The target was a response regulator from Pseudomonas, possibly just one domain of the full protein. Response regulators act downstream of sensor kinases in bacterial two-component signalling.

Target sequence: MHAYSGSTAAPSIMIVEDEDLLRELLTEAFSEMGVAVSAVATADDGLTAFEKNTAFDLLVTDVRTPGRMNGWDLAKAVYDQRPNVPIIITSGYSAEQHNNELPPSACFVQKPWSLESLCELAKTLLHGS

The starting design was a 78-residue minibinder with this sequence: MSESRRAILKALIEKLEEHIEEFAGRVENASPEIKEKAEDLLERFAEASDSGDFSKDALFRIVLLFRSIEREVDEEEQ

Predicted structure:
Amino acid sequence: MHAYSGSTAAPSIMIVEDEDLLRELLTEAFSEMGVAVSAVATADDGLTAFEKNTAFDLLVTDVRTPGRMNGWDLAKAVYDQRPNVPIIITSGYSAEQHNNELPPSACFVQKPWSLESLCELAKTLLHGS
Amino acid sequence: MSESRRAILKALIEKLEEHIEEFAGRVENASPEIKEKAEDLLERFAEASDSGDFSKDALFRIVLLFRSIEREVDEEEQ
Repeated sequence: MHAYSGSTAAPSIMIVEDEDLLRELLTEAFSEMGVAVSAVATADDGLTAFEKNTAFDLLVTDVRTPGRMNGWDLAKAVYDQRPNVPIIITSGYSAEQHNNELPPSACFVQKPWSLESLCELAKTLLHGS
Repeated sequence: MSESRRAILKALIEKLEEHIEEFAGRVENASPEIKEKAEDLLERFAEASDSGDFSKDALFRIVLLFRSIEREVDEEEQ
């Protein structure tokens, strides 16, 4: 038996984080949970992967990434096509809330959160989705 | 878990140390508030290293603090 995504495959997370160390840390932490991880540096790359081939059960994205899109833009794009995929938006910033209302599938995590707490939230969302 | 996972964590710690060392010169010209945060960063890194308890969670918090300092220095230099 080989692992593949066509049956009761492990849940998967897409991570969008432009800082190399944070990206690798998040990848390792989620992989320890038995979750498949796809990690990209920018929201633009996240959208491309989403549109082309990558299915995921949870999106974890930083608010700010280089390029044209930010995490808010990515979250809206994912919600518009896959409204049942939960989304965690992480940042050290308060939400600039005026034109960045979260879709119902998204929650916002302000630092300082521990890595353990972020992983527990991810487990909850993957379980309840 | 695996030896490759432990090797990855070790490599990340070494990379963080390199980034901190490369950044030190920019802190010397920063405001006292930023210098205090930088001292806190160095203390946290040293405590984690000395204790032998350099977990992913500890590394995560230190990297977040470092990134915060970098952003504040960037803003001051503008």

The site on the target combined a helical surface, carrying Leu21, Leu22, Leu25, Glu24, Glu28 and Glu32, with neighbouring strand and loop residues, including Glu17, Asp18, Glu19, Asp62, Arg64 and Tyr93. The stretch from Lys111 to Glu116 lay alongside. The binder faced this site with helices 1 and 3.

All structures and binding outcomes here were computed, not measured. Each round altered the best design so far, the incumbent, and was judged against it.

## Round 1: R67K

Binder Arg67, in helix 3, formed salt bridges with target Glu17, Asp18 and Asp62 and lay against Glu19. In silico, R67K raised affinity for the target, and the variant became the incumbent.

Lysine kept the same partners. Elsewhere, binder Leu64 reached target Trp113, while binder Arg71 gained a salt bridge to target Asp18 and a hydrogen bond to the backbone of target Arg64. The compact ammonium group may have fitted the acidic cluster better, letting its neighbours settle.

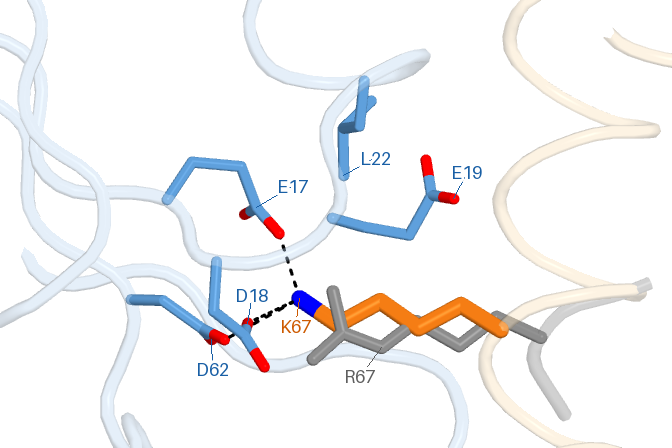
R67K near target Glu17, Asp18, Glu19 and Asp62, with the old side chain gray, the new one orange and target residues blue. These views use one predicted model apiece and draw its polar contacts as dashes; a bond that most other predictions lack is treated as absent in the text.

## Round 2: V63G

Binder Val63, in helix 3, packed against target Leu21 and Leu22. Introducing V63G severely compromised predicted affinity, and the incumbent stayed.

Glycine only grazed those leucines, and binder Lys15 and His19 also lost contact with target Leu21. Removing the side chain probably left a hydrophobic gap, and glycine also tends to destabilize helices.

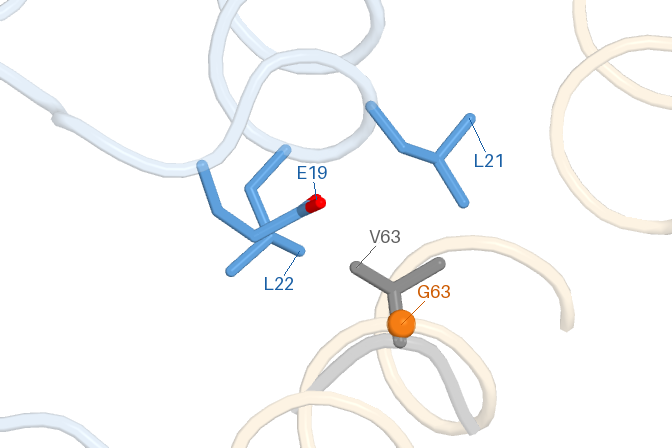
V63G beside target Glu19, Leu21 and Leu22.

## Round 3: A38G and K56M

Binder Ala38, in helix 2, had no lasting target contact, while Lys56, in helix 3, formed a salt bridge with target Glu32. By the model's reckoning, the double variant bound about as well as the incumbent, which was retained.

Gly38 made no steady contact either. Met56 gave up the bridge and packed against target Leu25, Glu28, Ala29 and Leu115, so nonpolar contact may have compensated for the lost charge pair.

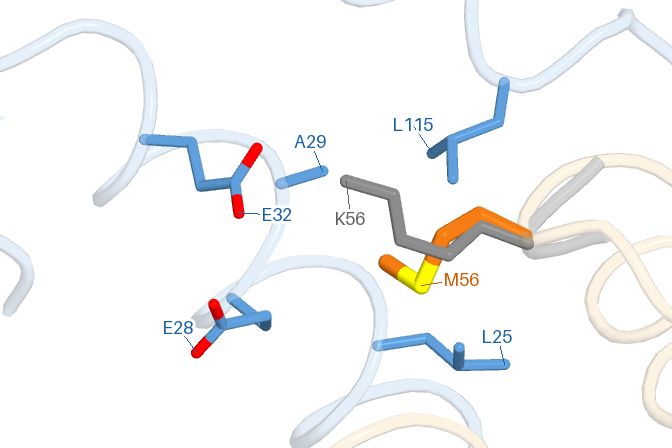
K56M among target Leu25, Glu28, Ala29, Glu32 and Leu115.

## Round 4: S4R

Binder Ser4, early in helix 1, did not engage the target. S4R was a neutral change for predicted binding and was not kept.

Arginine found no partner, although binder Phe60 lost contact with target Leu25. Even against an acidic site, added positive charge apparently achieved little without a carboxylate in reach.

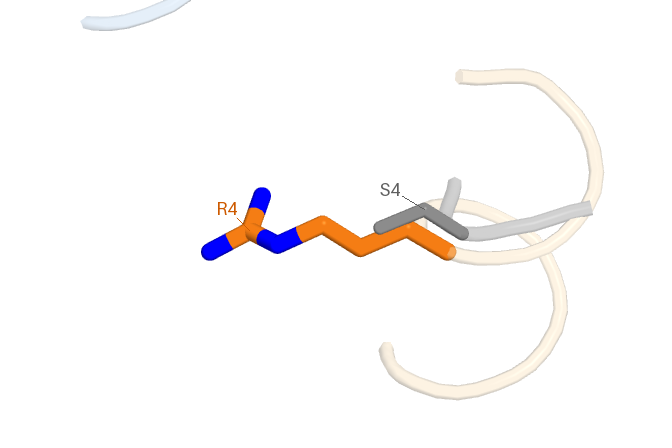
S4R, with no target residue close enough to be drawn.

## Round 5: K15R

Binder Lys15, in helix 1, rested on target Leu21 and paired with Glu24. With K15R, the binder was expected to rank alongside the incumbent, which stayed.

Arginine preserved both interactions and added a salt bridge to target Asp20. Exposed ion pairs compete with water, which may explain why the addition brought no clear benefit.

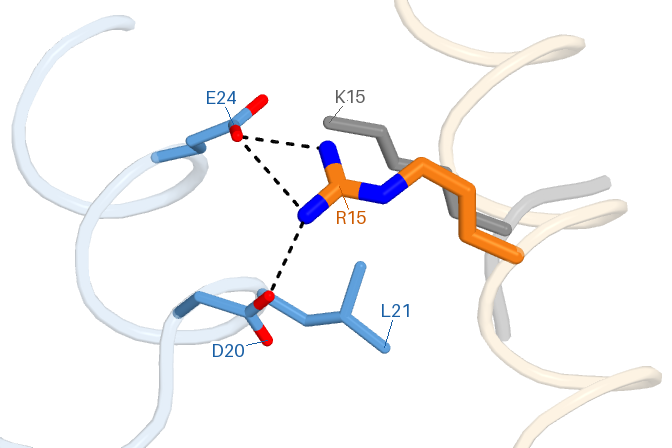
K15R near target Asp20, Leu21 and Glu24.

## Round 6: E70K

Binder Glu70, in helix 3, sat close to target Glu19, another negative charge. The computed effect of E70K was an increase in binding, and the substitution was carried forward.

Lys70 formed a salt bridge with that glutamate. Reversing the charge both removed a repulsion and supplied an attraction, the likely source of the gain.

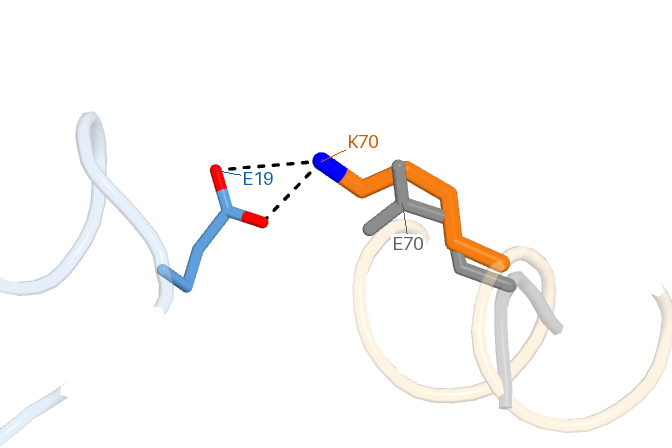
E70K opposite target Glu19.

## Round 7: R5Y and E75R

Binder Arg5, in helix 1, paired with target Glu28 and leaned on Glu32. Binder Glu75, in helix 3, paired with target Arg64. In silico, R5Y with E75R lowered affinity, and both were discarded.

Tyr5 scarcely reached target Glu32, and Arg75 had no steady partner. Binder Lys56 gained contact with target Leu115, and binder Arg71 no longer crowded the like charge of target Arg64. The lost salt bridges plausibly outweighed these changes, but the cost could not be assigned to either substitution.

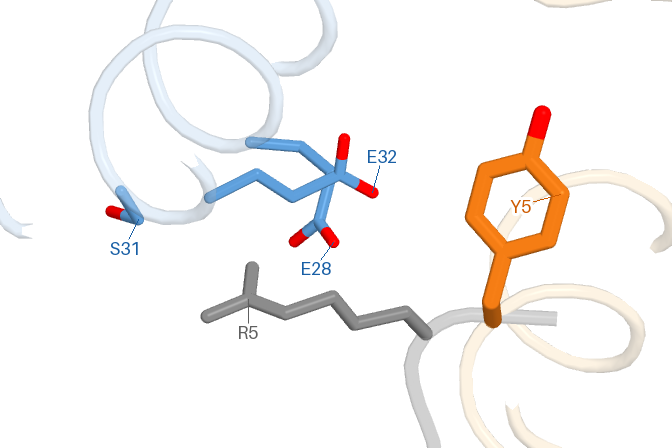
R5Y near target Glu28, Ser31 and Glu32.

## Round 8: F60M and R71S

In helix 3, binder Phe60 packed against target Leu22, Leu25, Ser114 and Leu115. Binder Arg71 bridged to target Asp62 in this comparison and lay against Arg64 despite their like charges. Together, F60M and R71S gave a greatly reduced predicted affinity and were dropped.

Met60 kept the ring's partners and added target Trp113, whereas Ser71 lost touch with the target. Binder Arg5 gained a bridge to target Glu32, but binder Asp57 approached the like charge of target Glu116. Losing Arg71's interactions, losing the rigid aromatic ring, or both could have been responsible.

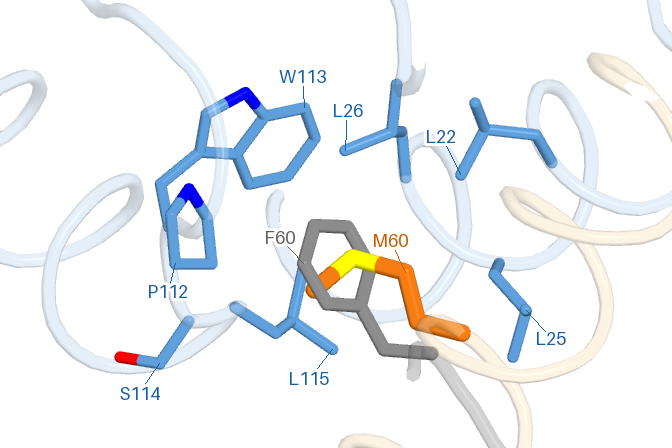
F60M among target Leu22, Leu25, Trp113, Ser114 and Leu115.

## Round 9: M1L and R5Q

Binder Met1, in the terminal loop, brushed target Glu32, while Arg5 contacted Glu32 and paired with Glu28. The model rated the M1L and R5Q variant as good a binder as the incumbent, which remained.

Leu1 made no lasting contact, and Gln5 only packed against target Glu32. The salt bridge from position 5 therefore seemed dispensable, suggesting that its loss alone did not explain round 7.

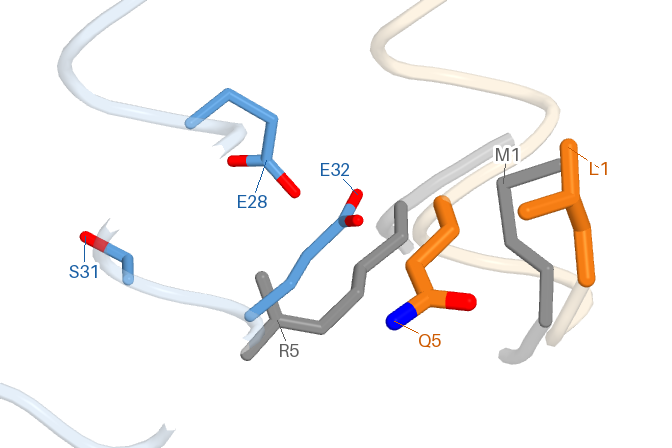
R5Q and M1L near target Glu28, Ser31 and Glu32.

## Round 10: H19Y and L64Y

Binder His19, in helix 1, touched target Leu21, and binder Leu64, in helix 3, touched target Leu22. H19Y with L64Y was neutral for modelled binding, and neither was kept.

Both tyrosines retained those contacts. Tyr19 added packing and a hydrogen bond with target Asp20, while Tyr64 reached target Ser91 and Gly92 and hydrogen-bonded to Thr90. Binder Asp57 gained a hydrogen bond to the backbone of target Glu116 but also neared its charge. The cost of stripping water from polar groups may have offset the new bonds.

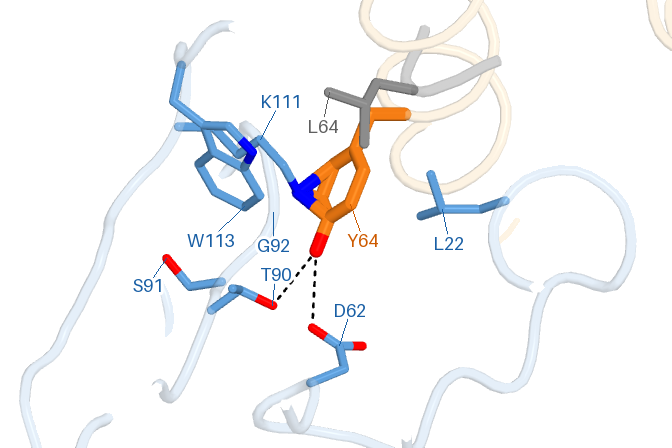
L64Y near target Leu22, Thr90, Ser91 and Gly92.

## Round 11: K15V

Binder Lys15 lay on target Leu21 and formed a salt bridge with Glu24. With K15V, the design was predicted to rank below the incumbent and was set aside.

Valine still touched target Leu21 but could not pair with Glu24. Binder His19 also lost target Leu21, although binder Arg5 gained a bridge to target Glu32. Since arginine had been tolerated, position 15 appeared to need a long, positive side chain.

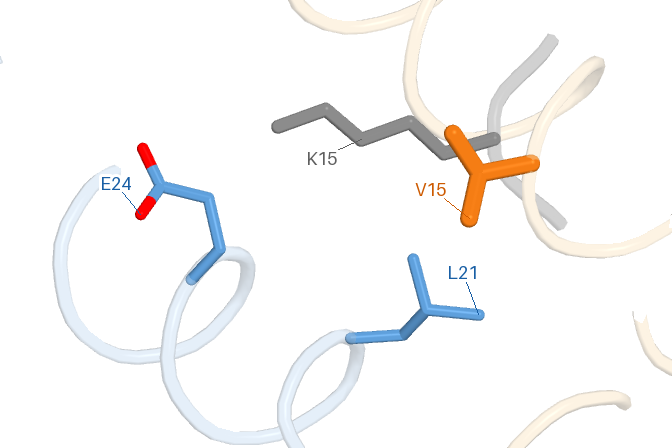
K15V beside target Leu21 and Glu24.

## Round 12: R5T and V63L

Binder Arg5 paired with target Glu28 and touched Glu32, while binder Val63 packed against target Leu21 and Leu22. The predicted change for R5T with V63L was an increase in binding, making this variant the incumbent.

Thr5 hydrogen-bonded to target Glu28 and Glu32. Leu63 kept valine's partners and extended to target Leu25, which binder Lys56 now touched too. Fuller hydrophobic packing would agree with the glycine result in round 2, but neither substitution was tested alone, so the credit remained shared.

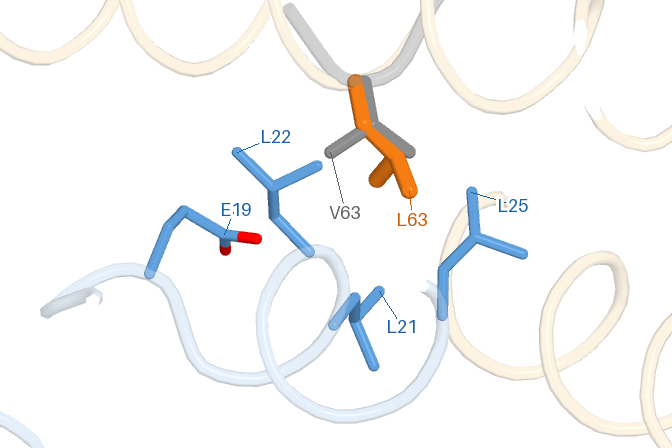
V63L near target Glu19, Leu21, Leu22 and Leu25.

## Round 13: L12I and S68D

Binder Leu12, in helix 1, packed against target Leu21, Glu24 and Leu25. Binder Ser68, in helix 3, grazed target Tyr93. In silico, L12I with S68D left affinity essentially unaltered, and the incumbent stayed.

Ile12 retained target Glu24 and Leu25 but lost Leu21. Asp68 packed against target Tyr93 and hydrogen-bonded to the backbone of Ser94. The substitutions could have been individually neutral or have cancelled out.

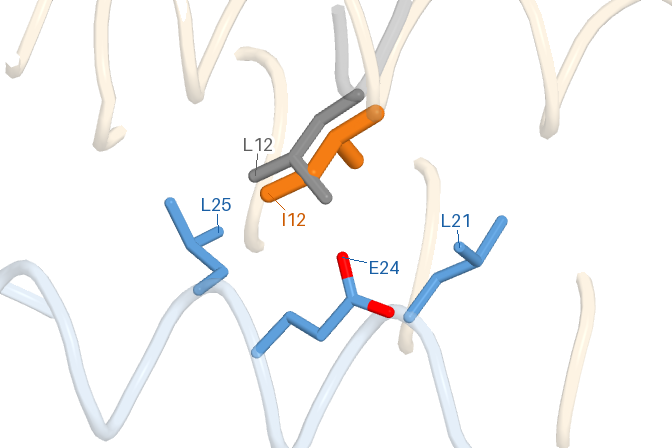
L12I beside target Leu21, Glu24 and Leu25.

## Round 14: S68D

Binder Ser68, with its slight contact to target Tyr93, was now replaced alone. S68D conserved predicted affinity and was not adopted.

Aspartate again lay against target Tyr93 and hydrogen-bonded to Ser94, perhaps merely replacing bonds to water. Its neutrality suggested that L12I had been roughly neutral too.

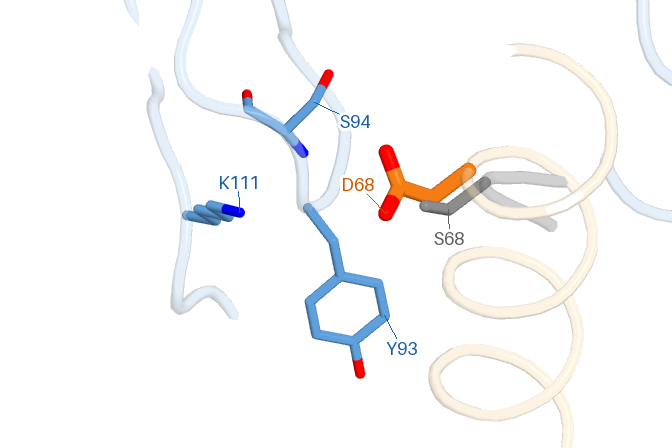
S68D near target Tyr93, Ser94 and Lys111.

## Round 15: L12V and L64F

Binder Leu12 contacted target Leu21, Glu24 and Leu25, while binder Leu64 only skimmed target Leu22 and Lys111. By the model's reckoning, the L12V and L64F variant was a weaker binder, so the incumbent remained.

Val12 reached only target Leu21, and Phe64 packed against target Trp113. Valine may have been too short to cover the leucine patch, though a cost from Phe64 could not be excluded.

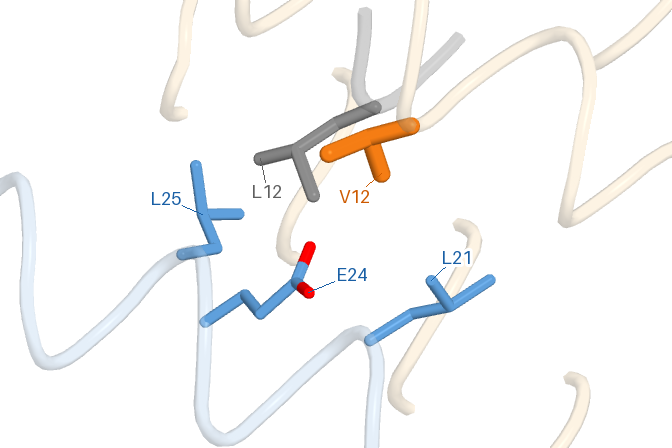
L12V near target Leu21, Glu24 and Leu25.

## Round 16: K15R

Binder Lys15 still contacted target Leu21 and paired with Glu24 in the newer incumbent. K15R proved neutral for predicted binding and was not retained.

As in round 5, arginine kept both partners and bridged to target Asp20. The two basic residues seemed interchangeable here.

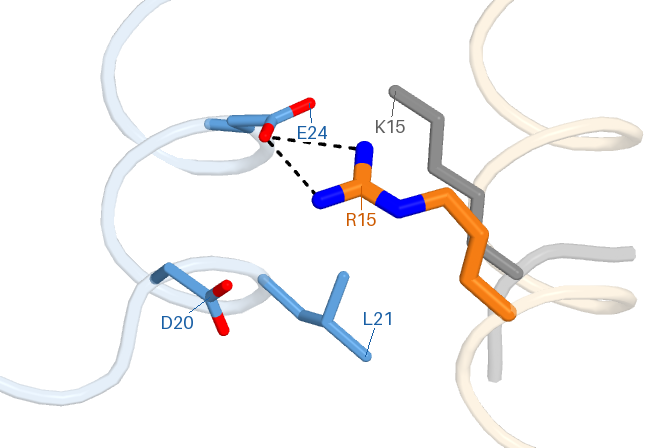
K15R beside target Asp20, Leu21 and Glu24.

## Round 17: L12I and K15R

Binder Leu12 and Lys15 both touched target Leu21 and Glu24, with Leu12 also reaching Leu25. With L12I and K15R, the design was expected to rank level with the incumbent, which stayed.

Ile12 kept all of leucine's partners this time, and Arg15 again added target Asp20. Preserving size at one position and charge at the other apparently preserved the fit.

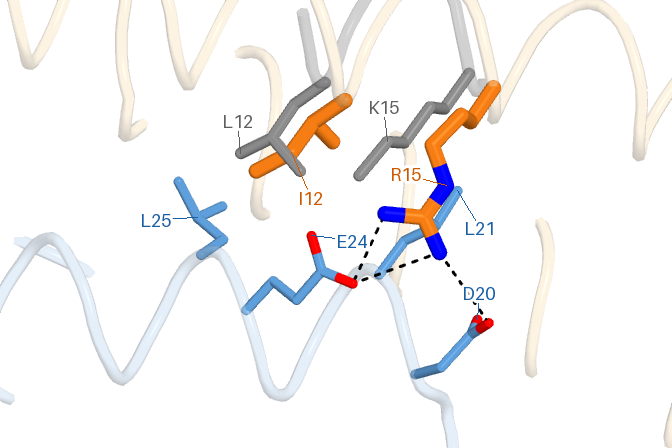
L12I and K15R near target Asp20, Leu21, Glu24 and Leu25.

## Round 18: L12F

Binder Leu12 lay across target Leu21, Glu24 and Leu25. The computed effect of L12F was a decrease in binding, and it was discarded.

Phe12 lost target Leu21. Binder Thr5 also lost its hydrogen bond to target Glu28, which paired with binder Lys56 instead. Isoleucine had lost Leu21 without penalty in round 13, so the likelier explanation was that the bulky ring disturbed the surrounding fit.

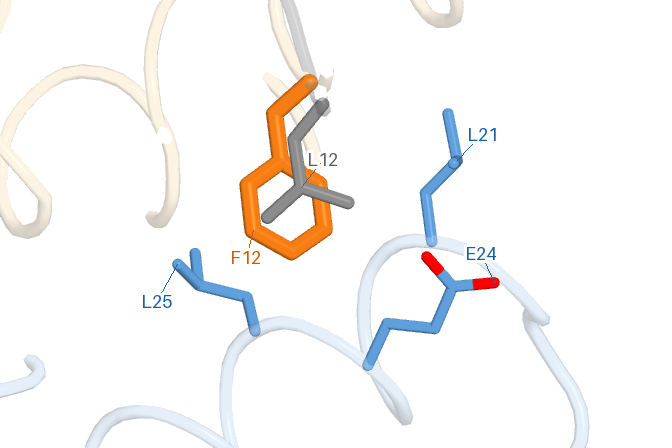
L12F beside target Leu21, Glu24 and Leu25.

## Round 19: A11S

Binder Ala11, in helix 1, had no persistent target contact. In silico, A11S made no appreciable difference to affinity and was not kept.

Serine also stayed clear of the target, presumably leaving the interface undisturbed.

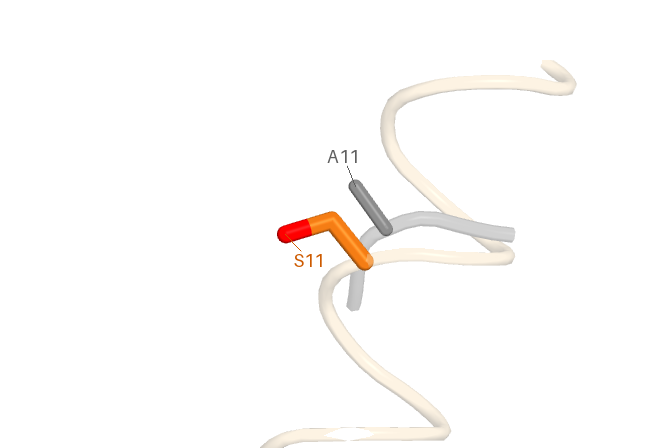
A11S, with no target residue near enough to be shown.

## The final design

The best design came from round 12 and carried R5T, V63L, R67K and E70K. It was predicted to bind far better than the starting design, with a confidently modelled interface.

Final sequence: MSESTRAILKALIEKLEEHIEEFAGRVENASPEIKEKAEDLLERFAEASDSGDFSKDALFRILLLFKSIKREVDEEEQ

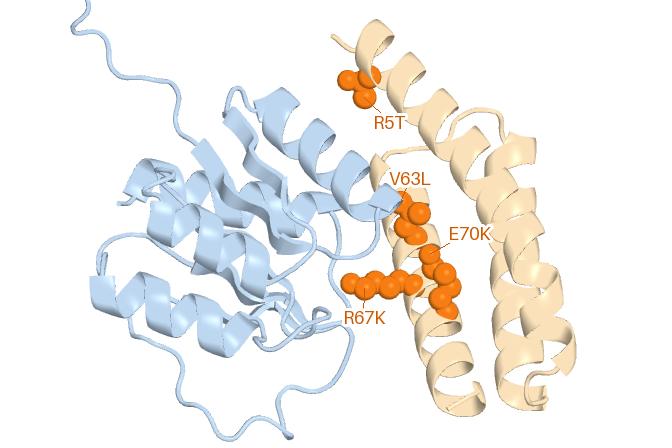
The whole final complex, with the target pale blue, the binder pale orange and side chains that differ from the start as orange spheres.

## What the target wanted

The predictions favored close hydrophobic coverage of target Leu21, Leu22 and Leu25, supplied by binder Leu12, Leu16, Leu59, Phe60 and Leu63. Position 12 suited leucine or isoleucine, and position 63 needed a nonpolar side chain, with leucine in the best design.

They also favored positive charges placed directly against target carboxylates: binder Lys67 at Glu17, Asp18 and Asp62, binder Lys70 at Glu19, and lysine or arginine at binder position 15 beside Glu24. Position 5 did not require a charge, and threonine there hydrogen-bonded to target Glu28 and Glu32. Binder Phe60, Arg71 and Glu75 seemed worth preserving, although each was changed only within a pair. Extra peripheral hydrogen bonds, or a charge without a partner, brought no clear predicted gain.

The models argued against glycine at binder position 63, an acid facing target Glu19, a short uncharged residue at 15, and phenylalanine, or possibly valine, at 12.